Side-chain changes in a minibinder against a halobacterial nucleotidyl transferase domain

The target, a polymerase nucleotidyl transferase domain-containing protein from Halobacteria: MSDETSGVFLPLPLPEKQVFRYQAADDILELLYNNPHTEFTITQLRETTGHGGKSVDNAVKILENLHLITKTKQGRSSLIQIQQDQIQKPDDPLLQIPQKEFRNPVKTLLEQIKQTDINTVGIILFGSVARGEADRASDIDIQVIVEDDLLESRRTLQDLRQEVENKKFDGQRYEIQLLVESVESAENYGEKLQQIFSEGIILHSTSKLDEIKEAVF

The starting binder, 65 residues long: MKTYVAKAYRLDGSSLGIVAAASTEEELEFALSLLREFFLDVYFKTFEIDSGPLDPKEVAFRLLR

Predicted structure:
Amino acid sequence: MSDETSGVFLPLPLPEKQVFRYQAADDILELLYNNPHTEFTITQLRETTGHGGKSVDNAVKILENLHLITKTKQGRSSLIQIQQDQIQKPDDPLLQIPQKEFRNPVKTLLEQIKQTDINTVGIILFGSVARGEADRASDIDIQVIVEDDLLESRRTLQDLRQEVENKKFDGQRYEIQLLVESVESAENYGEKLQQIFSEGIILHSTSKLDEIKEAVF
Amino acid sequence: MKTYVAKAYRLDGSSLGIVAAASTEEELEFALSLLREFFLDVYFKTFEIDSGPLDPKEVAFRLLR
Repeated sequence: MSDETSGVFLPLPLPEKQVFRYQAADDILELLYNNPHTEFTITQLRETTGHGGKSVDNAVKILENLHLITKTKQGRSSLIQIQQDQIQKPDDPLLQIPQKEFRNPVKTLLEQIKQTDINTVGIILFGSVARGEADRASDIDIQVIVEDDLLESRRTLQDLRQEVENKKFDGQRYEIQLLVESVESAENYGEKLQQIFSEGIILHSTSKLDEIKEAVF
Repeated sequence: MKTYVAKAYRLDGSSLGIVAAASTEEELEFALSLLREFFLDVYFKTFEIDSGPLDPKEVAFRLLR
């Protein structure tokens, strides 16, 4: 259930360069992230990470204040674990589509795009379907970013779009709005891409898409 | 409805990505004050997003994915 509150977030795994003022915080967070169902005592954290007691205590306090870990008592010991309801694991992005009826049309389009030789940098579902506000008149809005060959890619992808639009899914046809840009042309759409990334569901990603995302924010 | 978002950068310009999101500017600034205390040598860039019915946590998760 979503709240109106603020949140603090970090990429996991953490980048190699130290993030926290105490290296122990970086190391403990990584350990707990990689062992999400394991509870550790303070002593176990010291032994596993190689950090001294004061450093581990400070790190646990910081991570607890940021709500990234839980600390529970078992007898006289504290048990430390990653805050599981703050972990968002990579899920099948199709399951993130709020309204179930749109999942199969999107899945079919993705599968057909995968069967081409198009060098796809990223595919993002956006608009009312991504927000869960779609109705029978709504298009499925898709942004595709390709590495190169923009004109040929557009032709191929629009043919695929028409094929999917001609199919029925549980007795319904779906209209698709397909936007195709290259890495090179995407610079001209900074504000639009910013909106697409903020409301969208990333269906396919590459390191190049991550670079574009960094550049538009 | 707007969501207020912050991206963190290291002094060398490399990004930690989106590190905070909130429904008000005041809530965002409180989160950033905590992050300034705990993170090593960072600065922030903030911006607004027209988020519709999505709450700040969902907006941040979509940006992080």

Much of the site is the target's N-terminal loop, from Thr5 to Arg21, which offers both backbone hydrogen bonds and nonpolar side chains. The target also contributes a helical patch at Ile62, Asn65 and Leu66, and a surface around Phe197, Ser198 and Phe217. All structures and binding outcomes here are computed, and none has been measured.

1. V19L, in the binder's second strand, ranks about the same as the start and is not kept. Leucine retains the backbone hydrogen bond to target Phe9 and adds packing against it, but binder Leu16 and Leu35 each lose a contact, perhaps offsetting the gain.

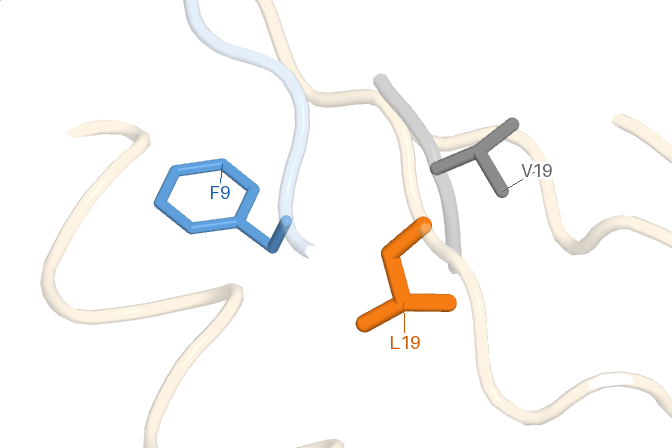
V19L beside target Phe9, with the old side chain gray, the new one orange and the target blue. Only one of the repeated predictions is pictured each time, with dashes for its possible hydrogen bonds; only those that persist from model to model count as bonds in the text.

2. K7R, in the first strand, makes no appreciable difference in silico, so lysine stays. Arginine keeps the charge but not the salt bridge to target Glu214, and the binder shifts. That bridge appears dispensable here.

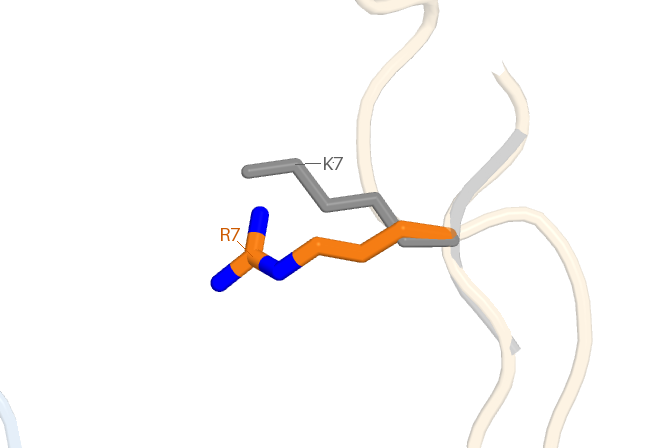
K7R, with the old binder overlaid on the new pose and no target residue near enough to draw.

3. F39V underperforms the start in silico and is dropped. From the loop after the first helix, binder Phe39 lies against target Leu10, Val19 and Phe20. With valine the binder cannot be placed reliably, plausibly because so short a side chain cannot span this hydrophobic cluster.

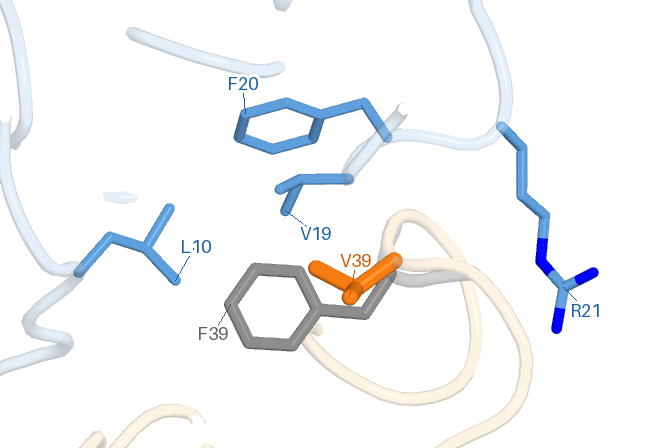
F39V with target Leu10, Val19, Phe20 and Arg21.

4. F47I, in the third strand, ranks level with the start, which remains the best design so far. Either side chain rests against target Phe217, suggesting that nonpolar bulk suffices without a ring.

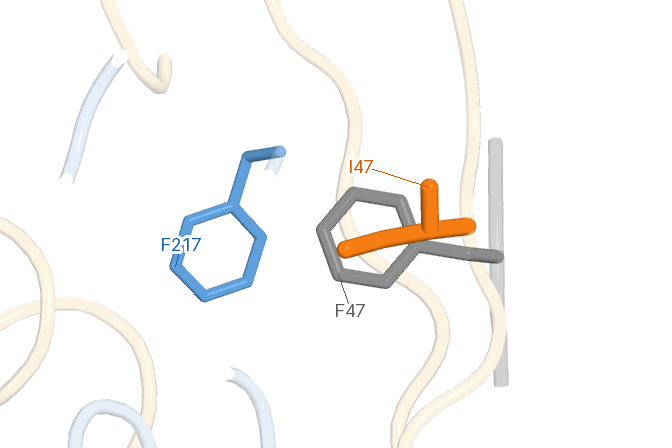
F47I next to target Phe217.

5. F38Y, at the end of the first helix, is predicted to bind more tightly and is carried forward. The ring still meets target Ile62 and Leu66 and now also Phe20, while the backbone stays bonded to target Arg21. Packing against target Asn65 becomes a hydrogen bond, so the hydroxyl probably suits the polar rim of this greasy patch.

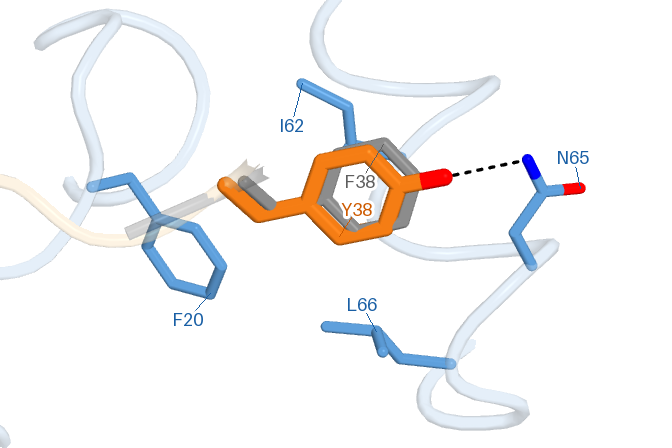
F38Y among target Phe20, Ile62, Asn65 and Leu66.

6. P53D is computed to be neutral relative to the F38Y design and is set aside. Neither proline nor aspartate at this loop position holds a consistent target contact in this round, which fits the indifference.

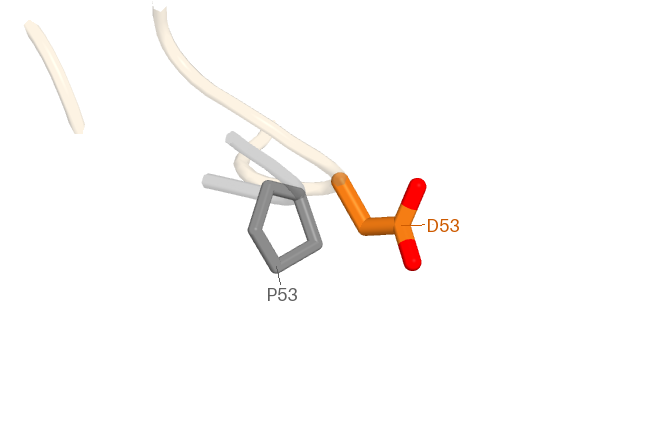
P53D, with no target residue close enough to show.

7. V19A+K57R ranks worse than the best design so far, and neither change is kept. Ala19 preserves the backbone bond to target Phe9. In the second helix, Arg57 still touches that residue but lacks lysine's hydrogen bond to target Gln86. The smaller strand residue or the missing bond could be responsible; this round cannot separate them.

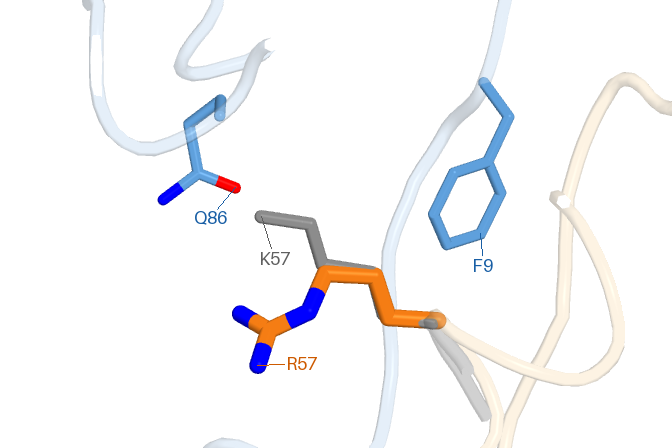
K57R near target Phe9 and Gln86, with the old binder overlaid on the new pose.

8. With Y38S, the binder is predicted to bind more weakly, so tyrosine stays. Serine keeps the backbone bond to target Arg21 and contact with target Phe20, but no longer reaches the target's Ile62, Asn65 or Leu66. Tyrosine's value seems to lie in bridging to that helix.

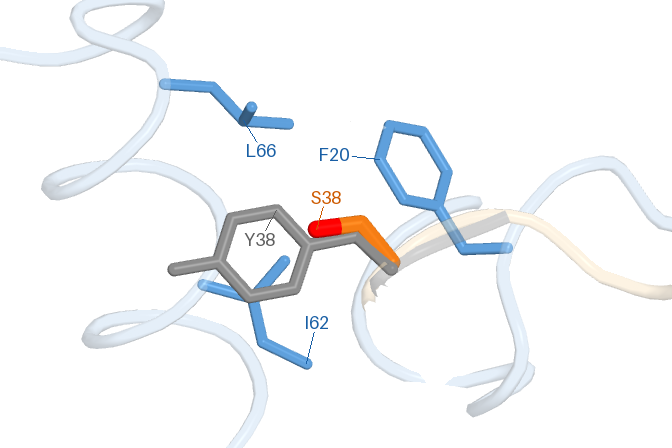
Y38S with target Phe20, Ile62 and Leu66, the old binder superposed on the new pose.

9. A31F, in the first helix, outperforms the F38Y design in silico and is retained. Alanine only grazes target Val8, whereas phenylalanine lies along target Ser6, Gly7 and Val8. Glycine leaves the backbone accessible to a flat ring, which may explain the benefit, even though binder Ser23 loses its hydrogen bonding to target Thr5.

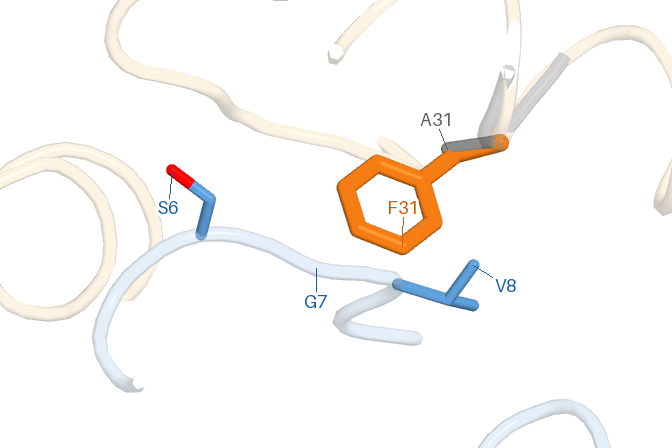
A31F along target Ser6, Gly7 and Val8, with the old binder overlaid on the new pose.

10. V59S, in the second helix, is computed to be unfavorable against the A31F+F38Y design and is discarded. Valine merely brushes target Ser198. With serine the binder moves, position 59 skims target Pro90 and Leu95, and binder Lys7 and Ser15 release target Glu214. Valine's own contact hardly explains this; it may support the binder's fold.

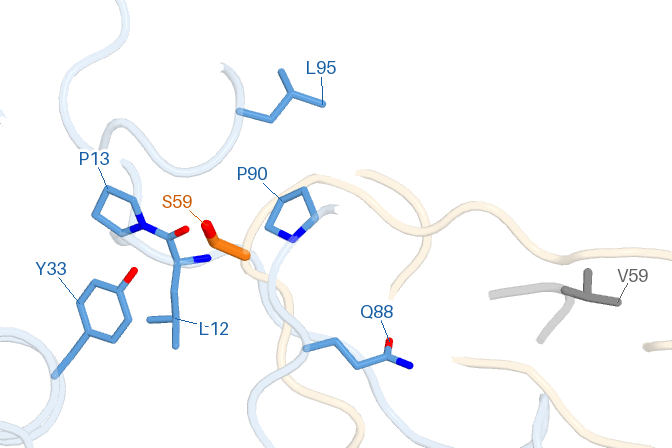
V59S near target residues including Pro90 and Leu95, with the old binder superposed on the new pose.

11. D50H, in the third strand, ranks far worse, and aspartate stays. Binder Asp50 hydrogen-bonds to target Gln195, while the variant has no dependable placement. That bond uses the binder's backbone, which histidine also has, so the contact leaves the large penalty unexplained.

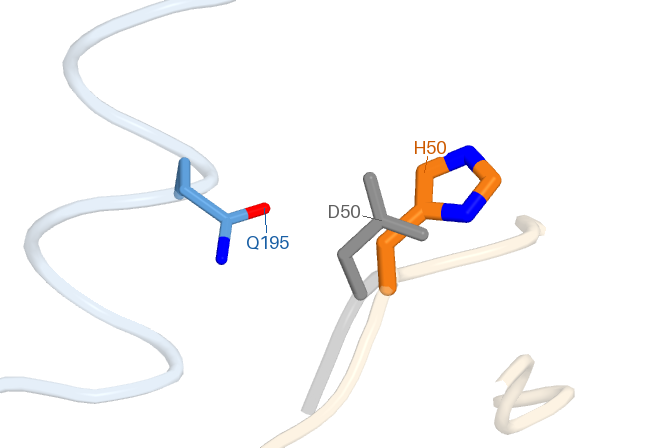
D50H beside target Gln195, with the variant laid onto the earlier design's pose.

12. S15P+P53Y ranks better, and both loop changes enter the best design so far. Pro15 gives up serine's hydrogen bond to target Glu214. Binder Pro53 by now touches target Arg131 and Glu133; tyrosine packs against the glutamate and adds a backbone hydrogen bond to it. That bond or a stiffer loop at Pro15 might help, but neither change is tested alone.

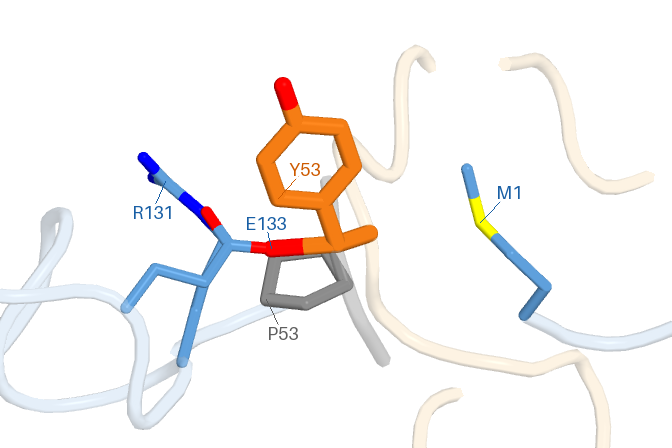
P53Y with target Met1, Arg131 and Glu133.

13. L64V, late in the second helix, is predicted to bind far more weakly and is dropped. Leucine nestles against target Phe9, Leu10 and Pro11, whereas valine finds no lasting contact and the binder is displaced. Shorter reach and the poorer helix propensity of a beta-branched residue could both contribute.

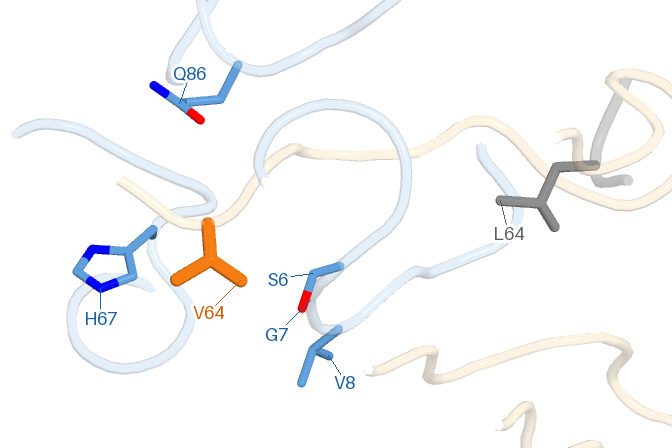
L64V near target Ser6, Gly7, Val8, His67 and Gln86, with the old binder overlaid on the new pose.

14. F61R+L64F underperforms in silico and is not adopted. Arg61 loses phenylalanine's packing against target Phe9, Asp85 and Gln86. Phe64 keeps target Pro11 but trades the target's Phe9 and Leu10 for Gln88 and Pro90. Both changes withdraw packing from target Phe9, a likely cost that cannot be assigned to either alone.

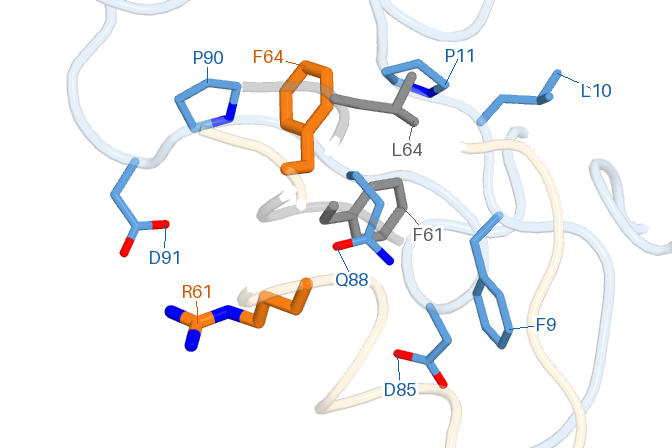
F61R+L64F with target residues including Phe9, Leu10, Pro11, Asp85, Gln88 and Pro90.

15. A20E, in the second strand, is computed to be strongly unfavorable, so alanine remains. It sits lightly against target Gly7, Val8 and Phe9. Glutamate gains a hydrogen bond to the backbone of target Val8, but binder Ala21 loses its backbone pairing with target Gly7. A long, charged side chain probably disrupts the close approach of the chains.

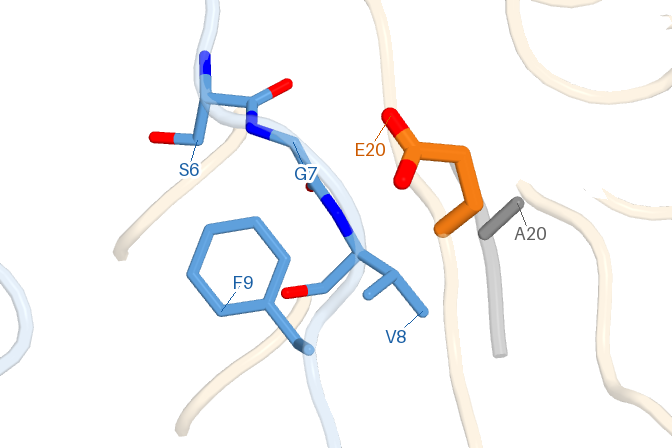
A20E beside target Ser6, Gly7, Val8 and Phe9.

16. L63W, in the second helix, ranks far worse and is rejected. Leucine fits against target Phe197, Ser198 and Phe217, its backbone bonded to target Lys213. Tryptophan instead meets target Glu4 and Phe9 in an altered pose, suggesting that the indole is too bulky for leucine's niche.

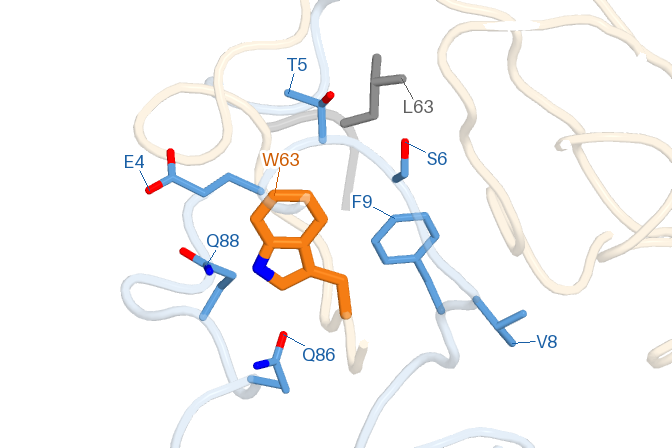
L63W near target residues including Glu4 and Phe9, with the old binder superposed on the new pose.

The best design overall carries S15P+A31F+F38Y+P53Y and ranks far better than the start, with a confidently predicted interface: MKTYVAKAYRLDGSPLGIVAAASTEEELEFFLSLLREYFLDVYFKTFEIDSGYLDPKEVAFRLLR

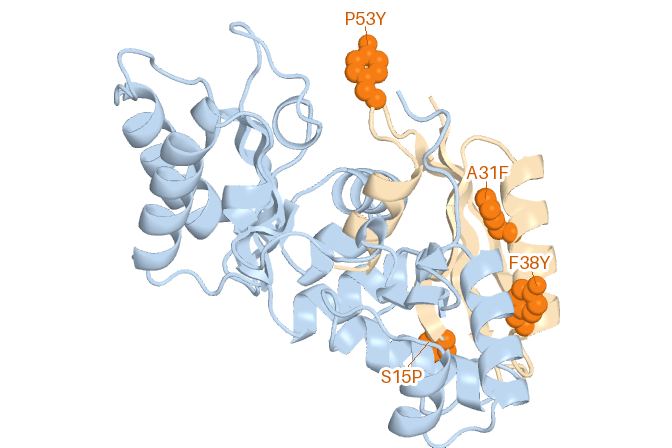
The final complex, with the target pale blue, the binder pale orange and the side chains changed from the start as orange spheres.

The predictions favor a binder that pairs its backbone with the target's N-terminal loop, through binder positions 19, 21, 38 and 40, and covers that loop with nonpolar side chains. Aromatics suit the binder's first helix and the following loop: Phe31 along target Ser6 to Val8, Phe39 in the hydrophobic cluster, and Tyr38 reaching target Asn65. In the second helix, leucine is preferred at 63, against target Phe197 and Phe217, and at 64, which joins binder Phe61 on target Phe9. Binder Pro15 and Tyr53 are favored as a pair, while positions 7, 19 and 47 tolerate arginine, leucine and isoleucine respectively.

The predictions argue against shrinking binder positions 38, 39 or 64, putting tryptophan at 63, or replacing the small Ala20 with a long, charged residue. They also favor keeping binder Asp50 and Val59, although target contacts do not show why.